# Shaping a nanobody against a bacterial TfoX domain protein

The starting design is a nanobody that lies with its CDR3 across a largely hydrophobic face of its target, a bacterial TfoX N-terminal domain-containing protein. All structures and binding outcomes here are computed, with none measured in the laboratory.

Target sequence: MAFDEVLAERIRDQLGDVDGVTGKRMFGGITFLVHGNMAAGVMGDDLIVRLGAPAVAPALAEPGTRVFDFTGRPMRNWIVVDGARLDDEDLARWLRAGVDFAGSLPPKQHEEKGGRDRPGHRRPHRSRLHKDL

Starting nanobody: QLQLVESGGGLVQPGGSLRLSCEASGFSISDYIVGWYRQAPGKQRELVAFIRVNGSTNYADSVKGRFTISRDNAKNTVYLQMNSLRPEDTAIYYCAAAYMTDDFMTDYWGKGTPVTVSS

Predicted starting complex, target first:
Amino acid sequence: MAFDEVLAERIRDQLGDVDGVTGKRMFGGITFLVHGNMAAGVMGDDLIVRLGAPAVAPALAEPGTRVFDFTGRPMRNWIVVDGARLDDEDLARWLRAGVDFAGSLPPKQHEEKGGRDRPGHRRPHRSRLHKDL
Amino acid sequence: QLQLVESGGGLVQPGGSLRLSCEASGFSISDYIVGWYRQAPGKQRELVAFIRVNGSTNYADSVKGRFTISRDNAKNTVYLQMNSLRPEDTAIYYCAAAYMTDDFMTDYWGKGTPVTVSS
């Protein structure tokens, strides 16, 4: 499953002045992090945005949004925004929301996980994940 | 120690079939999205198919109708049944398992199993 590389480049361009931004490719998409906390990304042709739970219901009232269910698990703090109708002004608005939420969290280092909720218990070891920004 | 081990690759004639297996150790595959990637010489790695925790599946257009992904949680294993193989399916096939929550994501990768489709 490929993801929209043009959308990913648009995101990179708009995040160019945000401190602490990194990107991580994974499983048919890319996620952008702010000081190690996930903020936004691209899955397929669409934008994913981490808003935090109180902001999700209001966001889902807007046209072109839907629940993020890629994992087969509820992603209660995330939404999907339809990429086909996503102009630069709307992209900037959504990215600001995601960056603001991620930036409000304590910084993370070296992709440290939430750990305790992860099935299987153990950290990923060695084998570098692909990193394409 | 957490790992994914692929098996079932080999040499096969065009039109033939192979079944790849991906067995996890050190963690339960039942809560992971599992997929198969392939990489042909000189090409970028591409996603072939994946299966979600709820059993739903997705396939690359190039393999739809010929490949089937399935999961057997009791054996901690995911399979890729590859039918009607073509020379362009020649690649190293990698298994990957991914876990994502609201604030955490991780994946594991196998070392790959080579598949060659040639007369």

Residues are numbered sequentially along each chain, without an antibody numbering scheme. Binder residues I33, Y37, F50, A96 and A98 gather around two target loop aromatics, F27 and F70. Further along CDR3, D102 hydrogen-bonds to the target around W78, while M105 rests on target strand residues K24, M26, T31 and M38.

Every mutation is in the binder. Each variant is built on, and compared with, the baseline, meaning the best design so far.

## CDR3 and the target's hydrophobic face

What does M105L do, given that the methionine lies against target K24, M26, T31 and M38?

Result: Predicted affinity is about the same, and the starting design remains the baseline. Leucine keeps these contacts except T31, suggesting that a branched side chain can do much the same job.

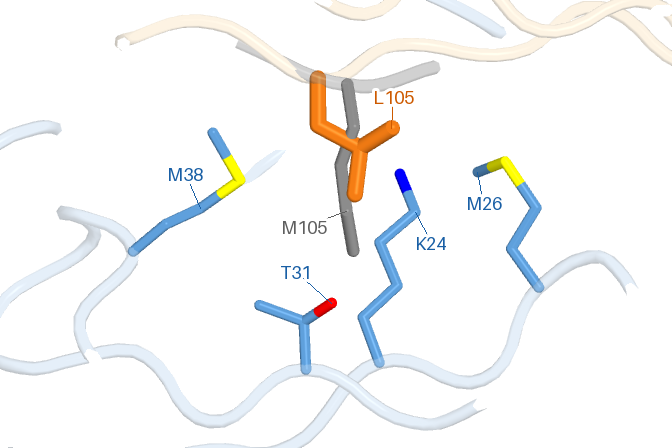
M105L beside target K24, M26, T31 and M38, with the old side chain gray, the new one orange and target residues blue. Dashes in these pictures mark polar contacts in a single prediction; the description keeps to bonds found in a majority of the models.

What happens with A98L+T106D, where the alanine touches target F27 and the threonine only grazes target R118?

Result: This variant is predicted to bind better and becomes the baseline. L98 reaches target M26 as well as F27, while D106 has no lasting partner. The pose shifts, and binder D107 gains a salt bridge to target K24. Fuller hydrophobic packing at 98 is a plausible cause, though neither mutation is tested alone.

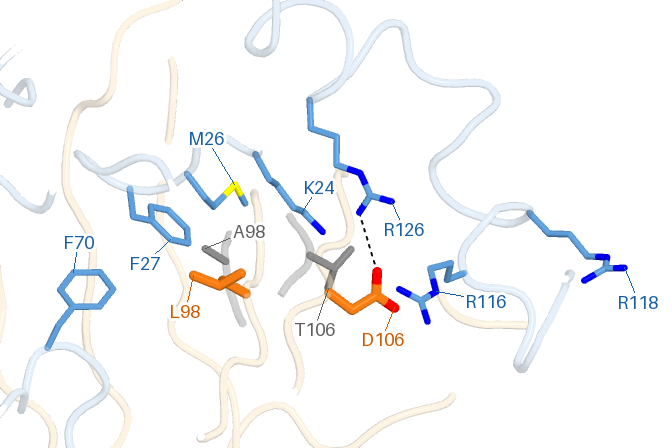
A98L+T106D with nearby target residues, including K24, M26, F27 and R118.

How does A97M+M100W fare? A97 brushes target M26 and F27, while M100 now sits on target T71 and M75 and hydrogen-bonds through its backbone to target R73.

Result: Predicted affinity is lower, so both mutations are dropped. W100 spreads across target M43, I48, F68, M75 and W78, but M97 hardly reaches the target, and binder M105 loses its hold on target K24. The added bulk at either position may unsettle the loop.

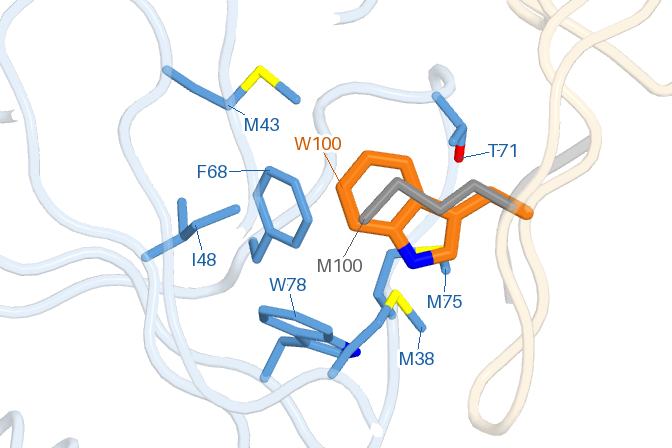
M100W among target residues including M43, I48, F68, M75 and W78.

What comes of Y108W, at a tyrosine with no regular contact with the target?

Result: The variant is predicted to bind about as well as the baseline and is not kept. Tryptophan meets target R122, and binder V53 gains a backbone hydrogen bond with target T71, but these additions appear to bring no net benefit.

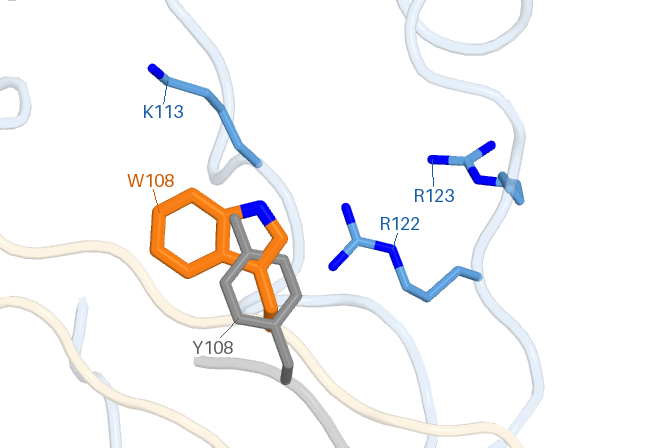
Y108W with target K113, R122 and R123.

What about A97L+D106E, where the alanine skims target M26 and F27 and the aspartate has no steady partner?

Result: Predicted affinity is far lower, and the baseline stands. In a shifted pose, L97 meets target P119 and E106 meets target R128. Binder D107 loses its salt bridge to target K24, and binder D102 its hydrogen bond to the target's R76 backbone. Both variants that enlarge A97 lose ground, suggesting that it needs to stay small, although each carries a second mutation.

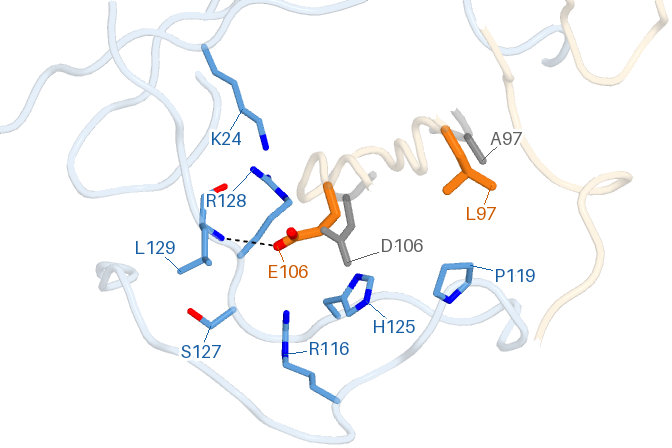
A97L+D106E with target residues including K24, P119 and R128.

## The CDR1 and CDR2 side

Does Y59W matter, when the tyrosine makes only glancing contact with target M1?

Result: There is no appreciable change in predicted affinity, so tyrosine stays. Tryptophan also just grazes M1, probably because this position is too peripheral for a larger ring to count.

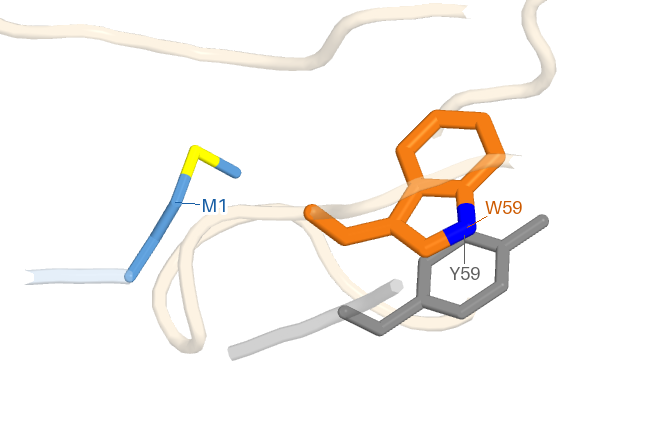
Y59W next to target M1.

What follows from Y32L+R52K? Y32 has no stable target contact, whereas R52 lies on target F70 and T71 and hydrogen-bonds to the F70 backbone.

Result: Predicted binding holds level, and the pair is set aside. L32 stays clear of the target, and K52 touches F70 without the hydrogen bond. A new backbone hydrogen bond between binder V53 and target T71 may compensate.

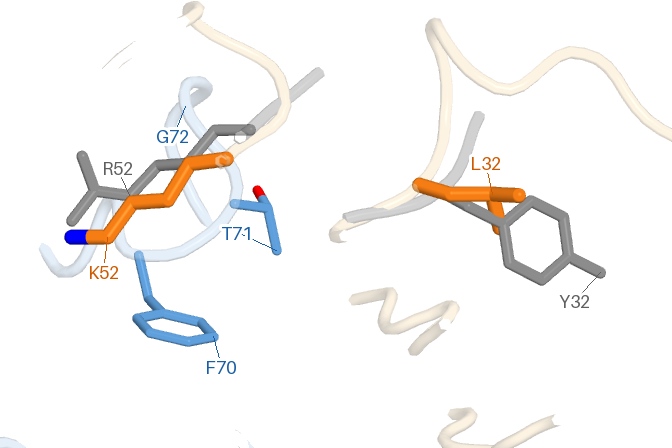
Y32L+R52K with target F70, T71 and G72.

## CDR3 along the target's strands

How does the interface respond to F104E+M105E, with F104 brushing target M38 and K108, and M105 resting on target K24, T31 and M38?

Result: The variant is predicted to bind much as before, leaving the baseline in place. E104 remains marginal. E105 lies along target K24, M26 and M38 and forms a salt bridge with K24, while binder D107 loses its own. One acid seems simply to replace another as the lysine's partner.

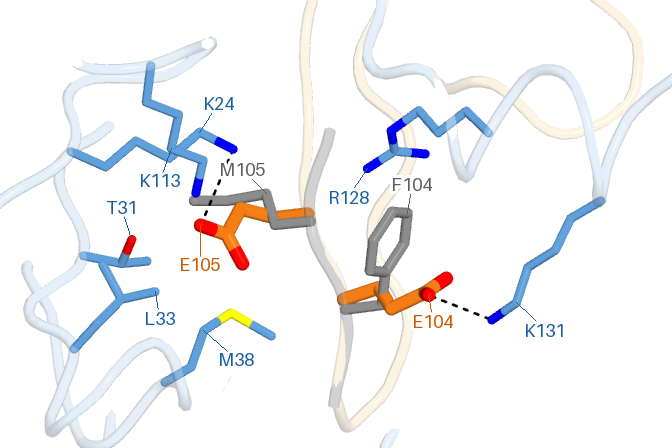
F104E+M105E with target residues including K24, T31, L33 and M38.

What is the effect of M100F+M105L? M100 contacts target T71, R73 and M75, and M105 covers target K24, T31 and M38.

Result: Predicted affinity hardly moves, and both methionines stay. F100 reaches target M26, M38, I48, F68, M75 and W78, while L105 keeps the old contacts and adds M26. This nonpolar surface apparently accepts other hydrophobic shapes without rewarding the wider contact.

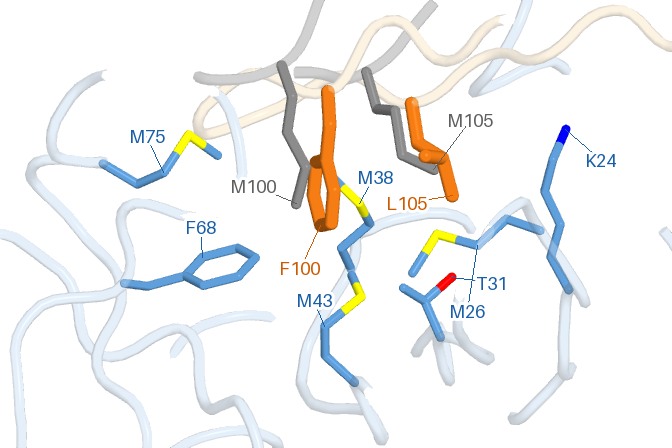
M100F+M105L with target residues including K24, M26, M38, F68 and M75.

What does L98Y change, where leucine nestles against target M26 and F27?

Result: The variant is predicted to bind far worse, so leucine is retained. Tyrosine touches the same residues in a shifted pose, so its partners alone do not explain the loss. A rigid ring with a polar hydroxyl may fit this hydrophobic spot poorly.

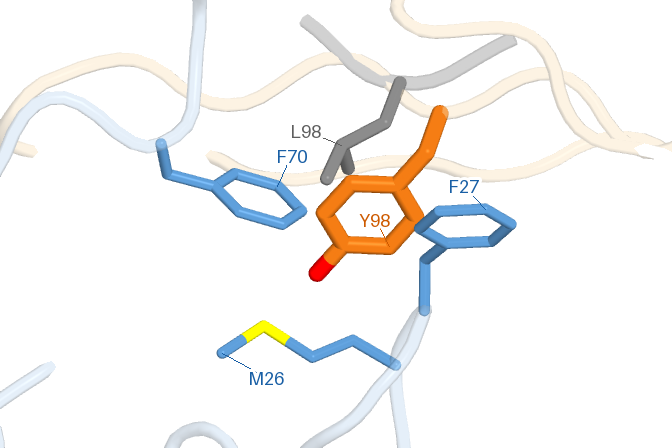
L98Y beside target M26, F27 and F70.

## The CDR3 tip and the target's R76 loop

What happens with D102S? The aspartate lies along target M75, R76, N77 and W78 and hydrogen-bonds to the R76 and N77 backbone, while its own backbone bonds to target R50 and W78.

Result: Predicted affinity is higher, and D102S joins the baseline. Serine keeps the R76 contacts and the backbone bond to W78, while binder L98 and M100 both gain contact with target F70. Since serine itself touches less, the benefit may come from letting the loop settle differently.

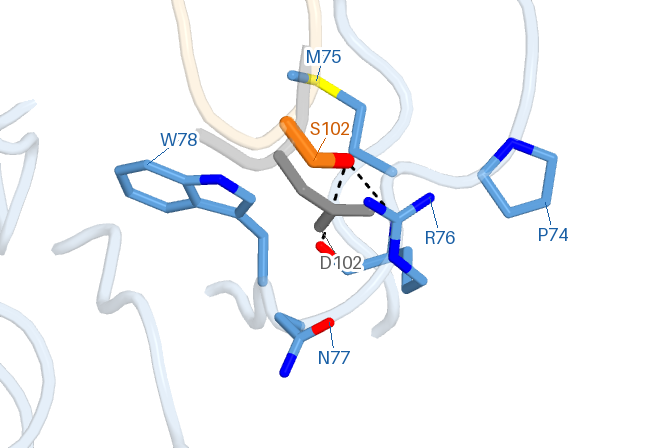
D102S along the target stretch from P74 to W78.

How does Y32K+S102E compare, given that Y32 lacks a steady partner and S102 hydrogen-bonds to target R76 and W78?

Result: The two designs have similar predicted affinity, and the baseline is unchanged. K32 finds no lasting contact. E102 preserves serine's hydrogen bonds, adds one to the target's N77 backbone and touches target M75. A larger acid is tolerated in this pairing, so size or charge alone seems unlikely to explain serine's advantage over aspartate.

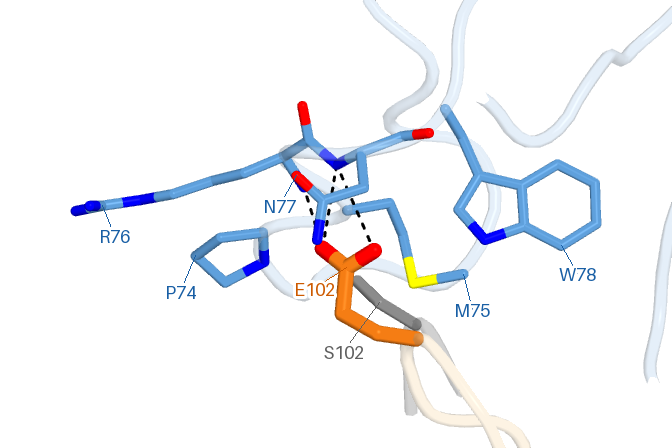
S102E with target P74, M75, R76, N77 and W78.

## Around target F70

What does F50V do to a binder position whose ring lies against target M1, F27 and F70?

Result: Predicted affinity falls sharply, and phenylalanine stays. Valine still touches M1 and F27 but no longer reaches F70, and binder M100 slips off target T71. The large ring is probably needed to span both target aromatics.

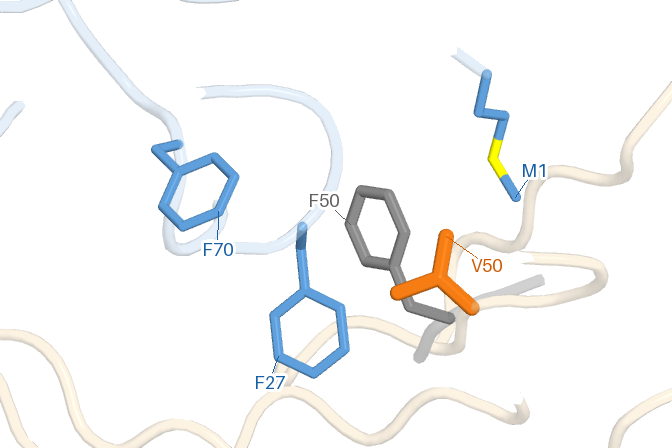
F50V with target M1, F27 and F70.

What about M100Q+D107R? M100 rests on target F70, T71 and M75, while D107 forms a salt bridge with target K24 and touches target M26.

Result: This variant is predicted to bind far worse and is discarded. Its modelled placement is too uncertain to read contacts from. Arginine would bring a positive charge toward K24, and glutamine would put a polar amide on a mostly nonpolar patch, so either or both could be responsible.

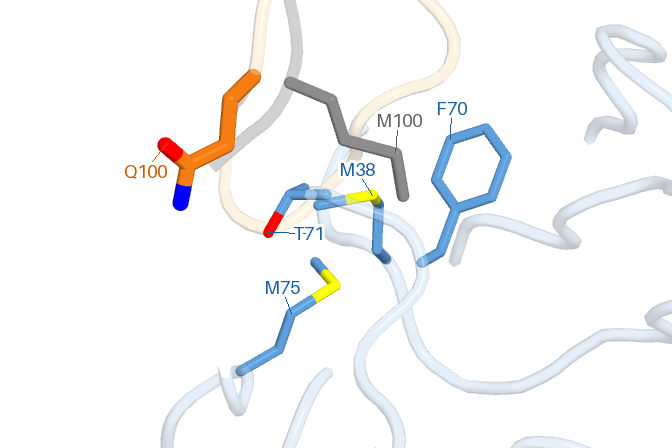
M100Q laid onto the baseline's pose, with target M38, F70, T71 and M75.

## CDR3 near target M38

What comes of F104I+M105I, where F104 now leans on target R122 and M105 on target K24, T31 and M38?

Result: The pair is predicted to bind better and is carried forward. I104 only brushes target M38 and K108, I105 sits on target K24, M26 and M38, and binder D103 gains a salt bridge to target R50. The β-branched side chains may favor a loop shape that allows this bridge, but their contributions cannot be separated.

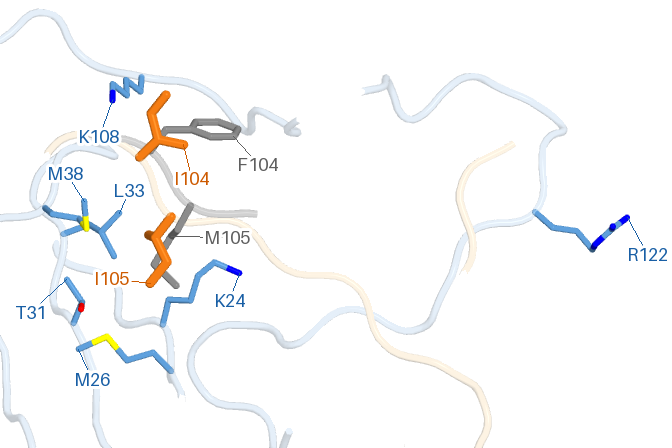
F104I+M105I with target residues including K24, M26, M38, K108 and R122.

How does S102D+I105L fare, with S102 hydrogen-bonded to target R50, R76 and W78, and I105 against target K24, M26 and M38?

Result: Predicted affinity is lower, so neither mutation is kept. D102 adds contacts with target N77, and L105 trades target M26 for T31. Binder A96, L98 and M100 lose contact with target F27, F70 and M26, respectively. That lost packing may explain the decline, which fits the earlier preference for serine over aspartate, though leucine could also contribute.

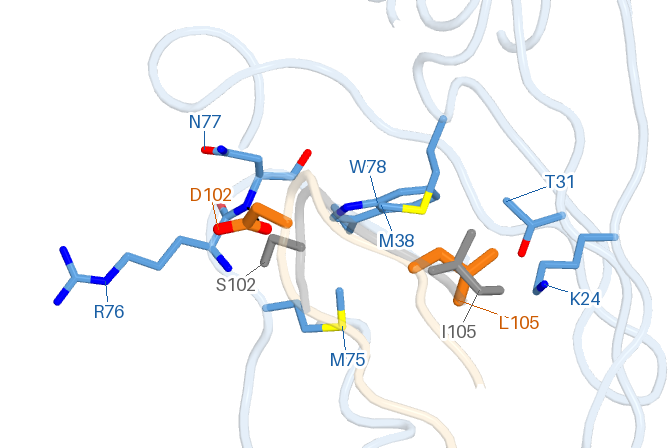
S102D+I105L with target residues including K24, T31, M38, R76, N77 and W78.

## The whole interface

The best design carries A98L+D102S+F104I+M105I+T106D. It is predicted to bind far better than the starting nanobody, and its interface is modelled with confidence.

Final nanobody: QLQLVESGGGLVQPGGSLRLSCEASGFSISDYIVGWYRQAPGKQRELVAFIRVNGSTNYADSVKGRFTISRDNAKNTVYLQMNSLRPEDTAIYYCAALYMTSDIIDDYWGKGTPVTVSS

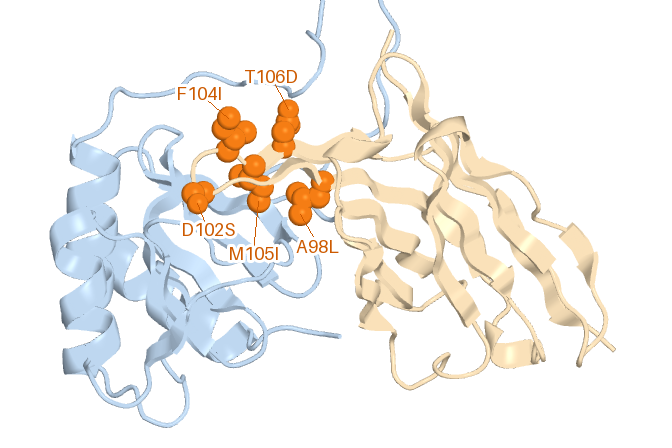
The final complex, with the target pale blue, the binder pale orange and side chains that differ from the start as orange spheres.

What does this target want from a binder? The predictions favor well-fitted hydrophobic cover for target M26, F27 and F70: phenylalanine at binder position 50 and leucine at 98, supported by I33, Y37 and A96. Binder position 100 suits a nonpolar side chain such as methionine or phenylalanine.

Along the rest of CDR3, they favor serine over aspartate at 102, against the target's R76 loop, and the isoleucine pair at 104 and 105, although 105 tolerates several side chains. The binder's acidic D103 and D107 complement target R50 and K24.

The clearest mutations to avoid are F50V and L98Y. Evidence from paired mutations also argues against enlarging A97, placing tryptophan or glutamine at 100, and reversing the charge at 107. Larger rings at peripheral positions 59 and 108 bring no predicted gain, so the fit of the central residues appears to matter more than extra contacts at the edge.